# Side-chain swaps in a nanobody against a DUF1905 protein

Our target is a DUF1905 domain-containing protein: MAQKIIAKIRTKLQIGTGKGAWTYIVWDGVADAFGTRQPVKVRGKIDGQLFENSFLPVKDGTHLLGVNAKTRKAIKKEAGDEVSVEIYERI

Our starting binder is this nanobody, numbered sequentially along its chain: QLQLVESGGGLVQAGGSLRLSCTASGFLKVAGWFRQGPGKEREFVASITVYSGTTYYADSVKGRFTISRDNAKNTLYLQMNSLKSEDTAVYYCATTNVYISTPIEAEDVDYWGKGTRVTVSS

A model of the two together, with the target as the first chain:
Amino acid sequence: MAQKIIAKIRTKLQIGTGKGAWTYIVWDGVADAFGTRQPVKVRGKIDGQLFENSFLPVKDGTHLLGVNAKTRKAIKKEAGDEVSVEIYERI
Amino acid sequence: QLQLVESGGGLVQAGGSLRLSCTASGFLKVAGWFRQGPGKEREFVASITVYSGTTYYADSVKGRFTISRDNAKNTLYLQMNSLKSEDTAVYYCATTNVYISTPIEAEDVDYWGKGTRVTVSS
Repeated sequence: MAQKIIAKIRTKLQIGTGKGAWTYIVWDGVADAFGTRQPVKVRGKIDGQLFENSFLPVKDGTHLLGVNAKTRKAIKKEAGDEVSVEIYERI
Repeated sequence: QLQLVESGGGLVQAGGSLRLSCTASGFLKVAGWFRQGPGKEREFVASITVYSGTTYYADSVKGRFTISRDNAKNTLYLQMNSLKSEDTAVYYCATTNVYISTPIEAEDVDYWGKGTRVTVSS
């Protein structure tokens, strides 16, 4: 009963510009892994914390995945810190 | 069953250069190189994503080593410049079916090559 892993991503949390900016990671593998440049909702873990959220496309061909405040508090990390992300499935 | 065959190892003087090749029937999602020096554990050297060509390097080799692929020949290369005695190791080609956008850990590798020996004399 092993959890199948599609992707392992180790990258820094980034924060957007402007007021109300959100914290996210960037991944360049969404289009290849899922066959689309549209939003892709996934299930996975960030530093061991379960999450469900959408990779949102950007014009350079990569996707952004938001990491909300509850998750950042649970893993005790903020923008600039490295996180380990496992992607299990598209939902 | 996928097989990886390394070549290009040998004896070289410090400061010299060497190019390793790895030929395969195909690479999965990420391809890379590891090395194991005398008395050491196998360690990551460099990797390249098959789907996007993004490269990752161990800090000890950044600026000196370059990983590349030739998709048409199913061949992975490691150009090693400014070689040092601490680069002496058996170098292993590796590939994984998991999308990995970080240096690869050995436990995630699906297939290993047999290794090619590199000796850097001082």

None of these binders has been made or assayed, so every structure and every effect on binding is a prediction.

## Thr54His

We begin with Thr54His in the binder, and the swap is computed to be favorable. Threonine hydrogen-bonds to Asp28, in a loop of the target, and histidine does the same. Elsewhere, binder Tyr99 gains a hydrogen bond to the backbone of target Asp32, while binder Glu105 loses its salt bridge to target Arg10. Perhaps histidine's longer reach lets the interface settle a little differently. This variant becomes our template, the design that receives the next swap.

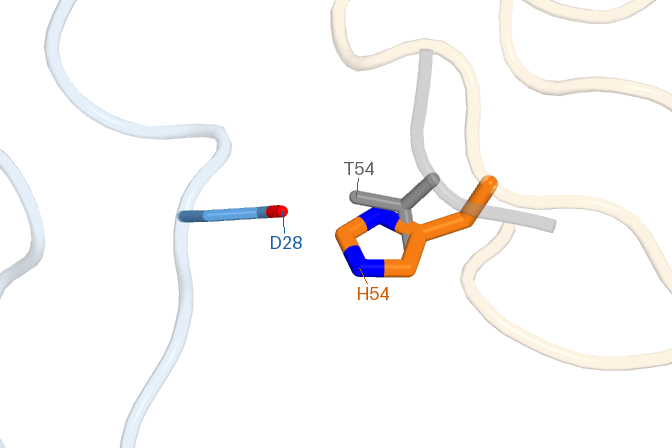
Thr54His beside target Asp28, with the old side chain in gray, the new one in orange and the target's residues in blue. Each close-up shows one of several predicted models, with close polar atoms joined by dashes; the text goes by what most predictions agree on, which may be fewer bonds.

## Tyr99Pro

With Tyr99Pro, predicted affinity is far lower. Consider what the tyrosine does. Its backbone pairs with a target strand at Ile6 and Lys8, it rests against Ile6, Ala7, Trp27, Asp32 and Ala33, and it hydrogen-bonds to Asp32. Proline has neither the aromatic ring nor a backbone NH, which probably explains why this variant cannot be placed reliably on the target. We keep tyrosine.

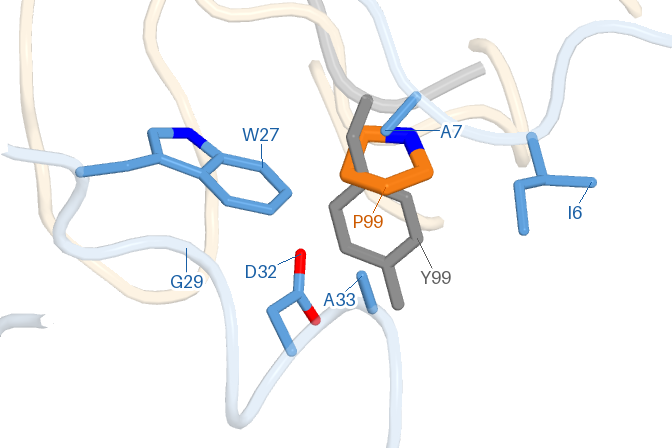
Tyr99Pro with target Ile6, Ala7, Trp27, Gly29, Asp32 and Ala33.

## Tyr51Asp

Tyr51Asp is predicted to destabilize the complex severely. The binder's tyrosine lies across target Asp28, Gly29 and Asp32, where a loop runs into a helix. Aspartate removes that broad surface and brings a negative charge toward an acidic patch, so repulsion is a likely factor. No convincing bound arrangement emerges, and the template stands.

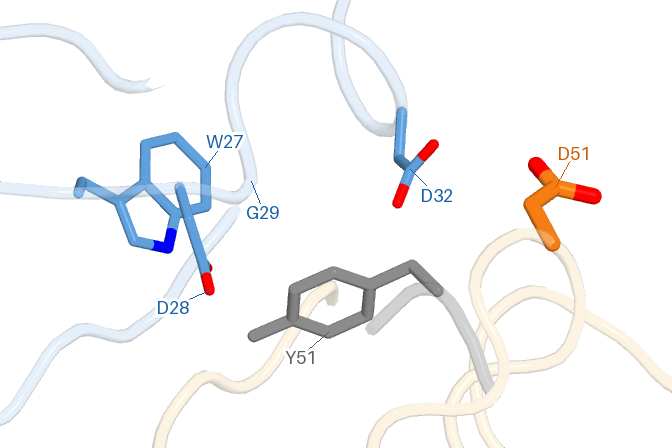
Tyr51Asp with target Trp27, Asp28, Gly29 and Asp32.

## Val98Leu

Next comes Val98Leu, computed to be strongly unfavorable. Valine sits against Ala7 on the target strand. Leucine touches target Ile5 and Lys8 instead, and its binder neighbor Tyr99 loses its packing against Ile6. The longer side chain seems to disturb the fit along the strand, so valine stays.

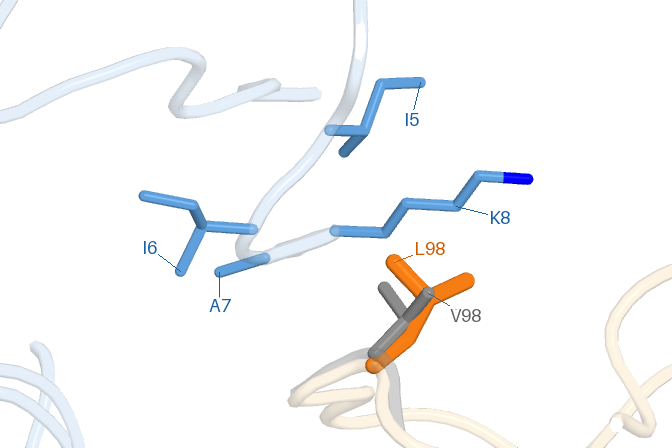
Val98Leu alongside target Ile5, Ile6, Ala7 and Lys8.

## Asp108Glu

What about Asp108Glu? Predicted affinity is much lower. Both acids lie against target Lys8 and form a salt bridge with it, so the contacts do not explain the drop. We retain aspartate, and note that preserving a charge pair need not preserve the outcome.

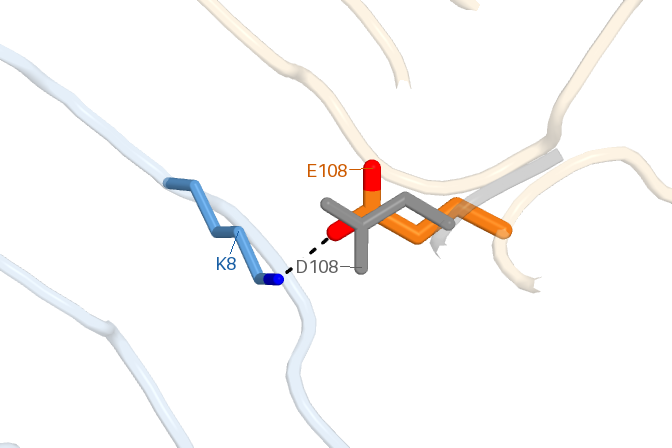
Asp108Glu beside target Lys8.

## Ser52Arg

The Ser52Arg swap is computed to be highly unfavorable. The binder's serine offers a hydrogen bond to target Asp28. Arginine might seem a natural partner for that acid, yet the variant has no dependable binding geometry. There may be too little room for so long a side chain. Serine remains.

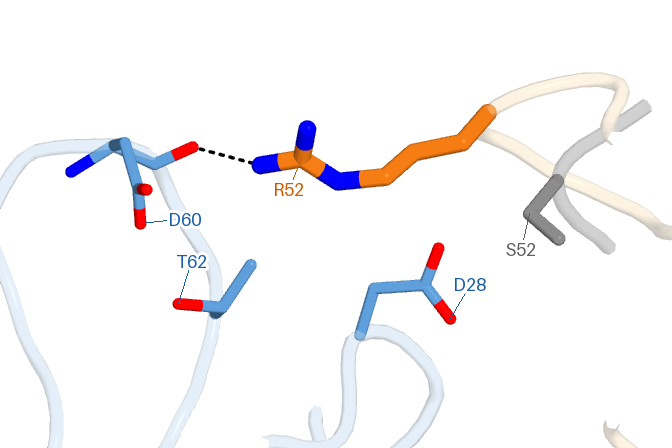
Ser52Arg with target Asp28, Asp60 and Thr62.

## Thr102Tyr

Thr102Tyr is predicted to stabilize the complex. In the template, threonine hydrogen-bonds to target Arg10. Tyrosine trades that bond for contact along Lys8, Ile9 and Arg10, although binder Asp108 loses its packing against Lys8. An aromatic ring can lie against the long carbon stems of lysine and arginine, which plausibly accounts for the gain. We carry Tyr102 forward with His54.

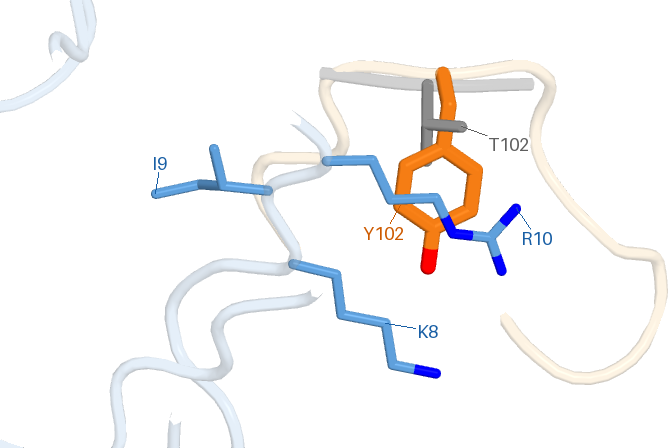
Thr102Tyr alongside target Lys8, Ile9 and Arg10.

## His54Lys

With His54Lys, predicted affinity is essentially unchanged. The hydrogen bond to target Asp28 becomes a salt bridge. The added attraction may be offset by the cost of ordering a flexible lysine and stripping water from its charge. The template keeps histidine.

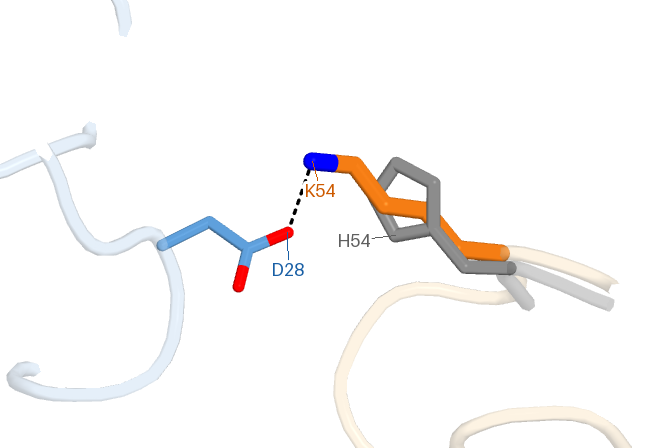
His54Lys beside target Asp28.

## Val98Lys

Val98Lys is computed to be unfavorable. Valine's contact with target Ala7 disappears, and lysine only grazes Ile5 and Ile6. Binder Asp108 settles back against target Lys8, apparently without making up the difference. Leucine also gave up Ala7, which suggests that compact valine suits this spot, and we leave it in place.

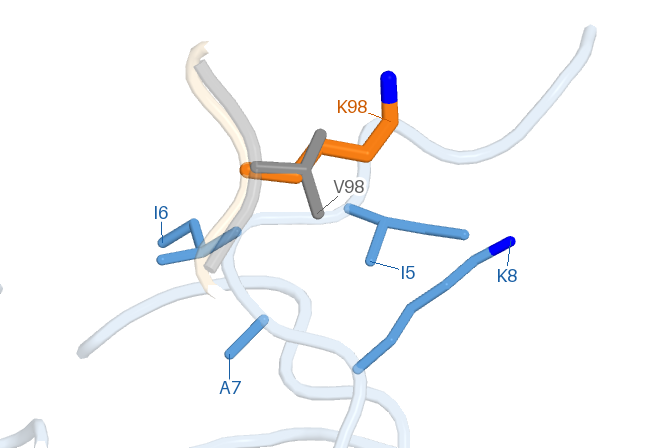
Val98Lys alongside target Ile5, Ile6, Ala7 and Lys8.

## Tyr51Arg

Now take Tyr51Arg, for which predicted affinity is far lower. Arginine makes a salt bridge to target Asp32, but it no longer covers Asp28 and Gly29. Binder Tyr99 also loses its packing against target Ile6 and its hydrogen bond to the Ala33 backbone. Complementary charge appears to be a poor substitute for the ring, so Tyr51 stays.

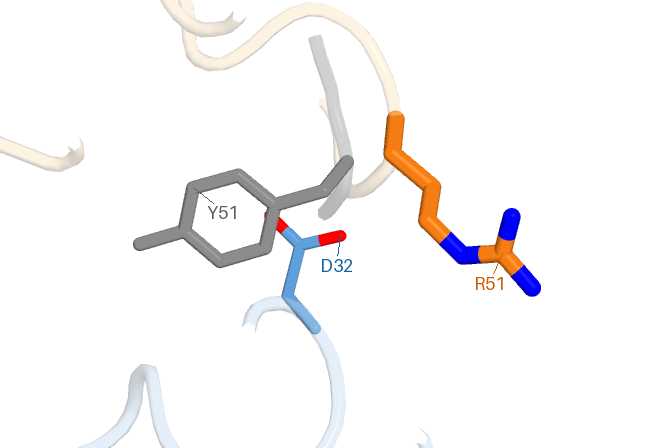
Tyr51Arg near target Asp32, with the old binder superimposed on the new pose.

## Tyr99Arg

Tyr99Arg is predicted to destabilize the complex greatly. The backbone pairing with target Ile6 and Lys8 survives, and arginine adds salt bridges to Asp28 and Asp32. But packing against Ile6 and Ala33 goes, and binder Tyr51 loses its own against Asp28 and Gly29. Binder Ile100 does gain contact with Lys8. Taken with the proline variant, this suggests that the tyrosine side chain matters beyond the backbone pairing. The template is unchanged.

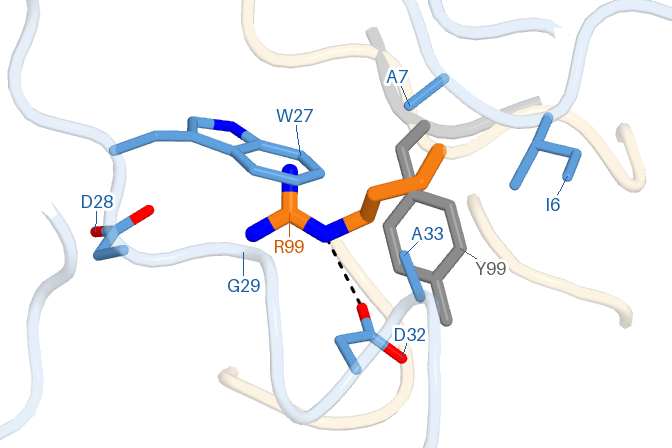
Tyr99Arg with target Ile6, Ala7, Trp27, Asp28, Gly29, Asp32 and Ala33.

## Ile100Ala

For Ile100Ala, the computed effect is strongly unfavorable. Isoleucine and alanine each merely brush target Lys8, so the contacts give us no explanation. Isoleucine might support the shape of the binder's own loop, but that is conjecture. We keep it.

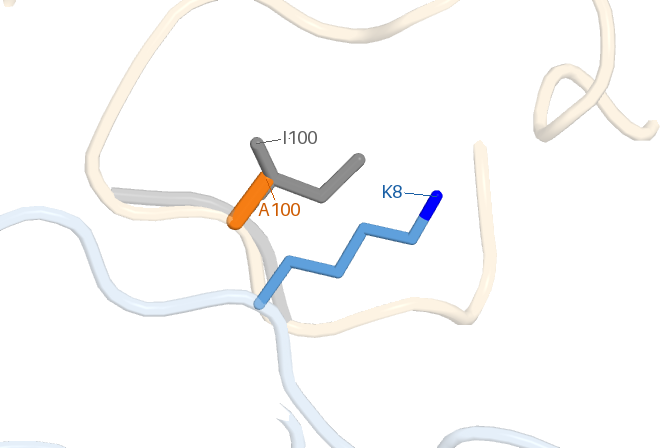
Ile100Ala near target Lys8.

## Ser101Thr

Predicted affinity is higher with Ser101Thr. Both residues pair backbone to backbone with target Lys8, touch Ile9 and hydrogen-bond to the backbone of Arg10. The new contact appears elsewhere, a hydrogen bond from binder Tyr51 to target Trp27. Threonine's branched side chain favors an extended backbone, so it may steady the strand pairing. Thr101 joins the template.

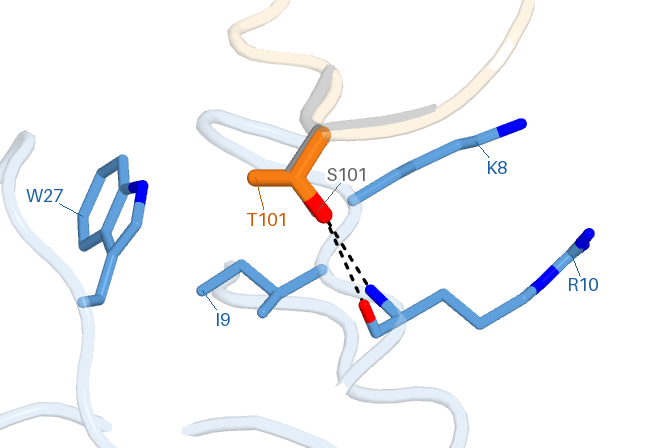
Ser101Thr with target Lys8, Ile9, Arg10 and Trp27.

## Tyr51Lys

Tyr51Lys is computed to be very unfavorable. Tyrosine now hydrogen-bonds to target Trp27 and Asp28 while covering Asp28, Gly29 and Asp32, and lysine retains only the contact with Asp32. Binder Tyr99 also loses its packing against Ile6 and its hydrogen bonds to Asp32 and the Ala33 backbone. Binder Thr101 reaches target Trp27, and binder Glu105 regains its salt bridge to Arg10, but these seem insufficient. We stay with tyrosine.

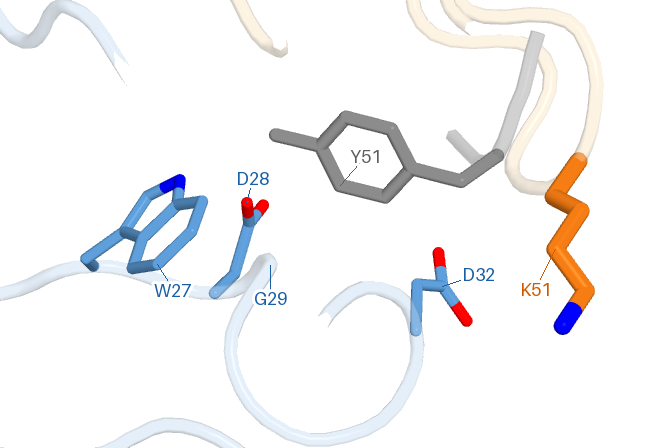
Tyr51Lys with target Trp27, Asp28, Gly29 and Asp32.

## Tyr51Arg on the Thr101 template

On the updated template, Tyr51Arg is again predicted to destabilize the complex severely. The salt bridge to target Asp32 forms at the expense of contacts with Trp27, Asp28 and Gly29. Binder Tyr99 loses its packing against Ile6 and its hold on Ala33. Both positive replacements unsettle Tyr99, hinting that the two tyrosines work together. The swap is not kept.

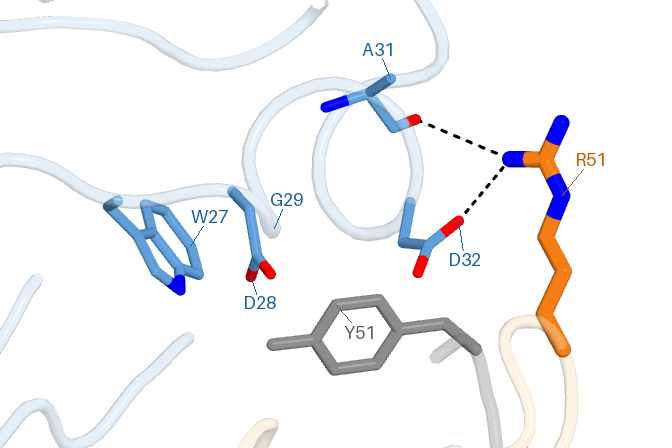
Tyr51Arg with target Trp27, Asp28, Gly29, Ala31 and Asp32.

## Tyr102Ile

Tyr102Ile gives much lower predicted affinity. Tyrosine leans on target Lys8 and Arg10, whereas isoleucine finds no lasting contact with the target, though binder Ser52 picks up a hydrogen bond to Asp28. Isoleucine and threonine are both shorter than tyrosine, so the ring's reach and flat face probably matter more than hydrophobicity alone. Tyr102 remains.

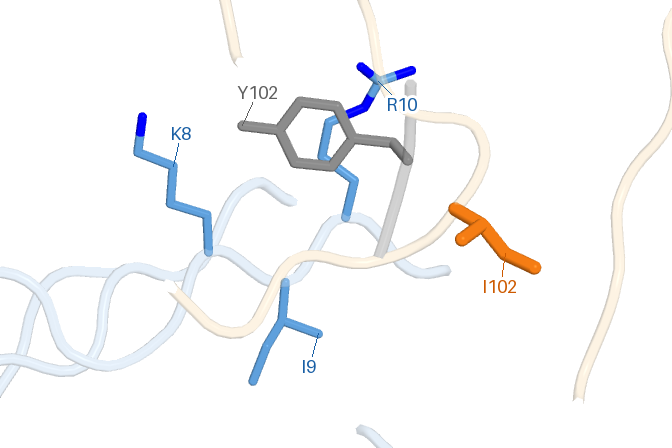
Tyr102Ile alongside target Lys8, Ile9 and Arg10.

## His54Tyr

His54Tyr is computed to be strongly unfavorable. Tyrosine preserves the hydrogen bond to target Asp28 and also presses against that residue. But look at binder Tyr51, which loses its packing against Asp28 and its hydrogen bonds to Trp27 and Asp28, while binder Tyr99 gains contact with Gly29. The larger ring seems to crowd Tyr51 out of position. We keep histidine.

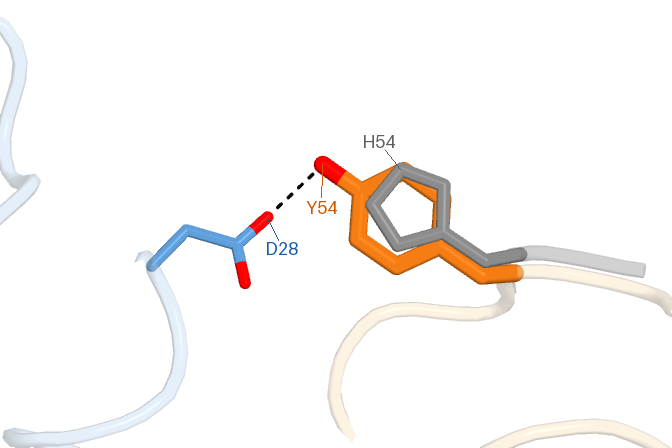
His54Tyr beside target Asp28.

## Thr54His + Ser101Thr + Thr102Tyr

The best variant of the series combines Thr54His + Ser101Thr + Thr102Tyr. It is computed to be far more favorable than the starting binder, and its interface is modelled with confidence.

Here is its sequence: QLQLVESGGGLVQAGGSLRLSCTASGFLKVAGWFRQGPGKEREFVASITVYSGHTYYADSVKGRFTISRDNAKNTLYLQMNSLKSEDTAVYYCATTNVYITYPIEAEDVDYWGKGTRVTVSS

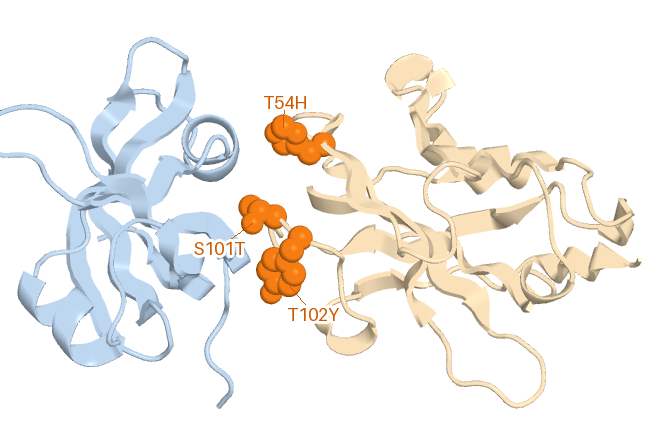
The whole complex, with the target in pale blue, the binder in pale orange and the side chains of Thr54His + Ser101Thr + Thr102Tyr as orange spheres.

So what does this target want from a binder? The predictions favor backbone pairing with the target strand at Ile6 and Lys8, supplied by binder Tyr99 and Thr101. Around that pairing, they favor compact Val98 against target Ala7, aromatic Tyr102 across Lys8 and Arg10, and the short acid Asp108 opposite Lys8. Binder Ile100 is worth keeping despite its scant contact.

At the target's acidic patch around Asp28 and Asp32, the predictions favor the rings of binder Tyr51 and Tyr99, which provide both packing and hydrogen bonds. Beside them, binder position 54 does best with histidine or lysine facing Asp28, and position 52 prefers small serine to arginine.

They argue against charged replacements for Tyr51 or Tyr99, proline at 99, longer side chains at 98 or 108, isoleucine at 102 and tyrosine at 54. In these models, a new salt bridge does not repay the loss of a well-seated aromatic ring.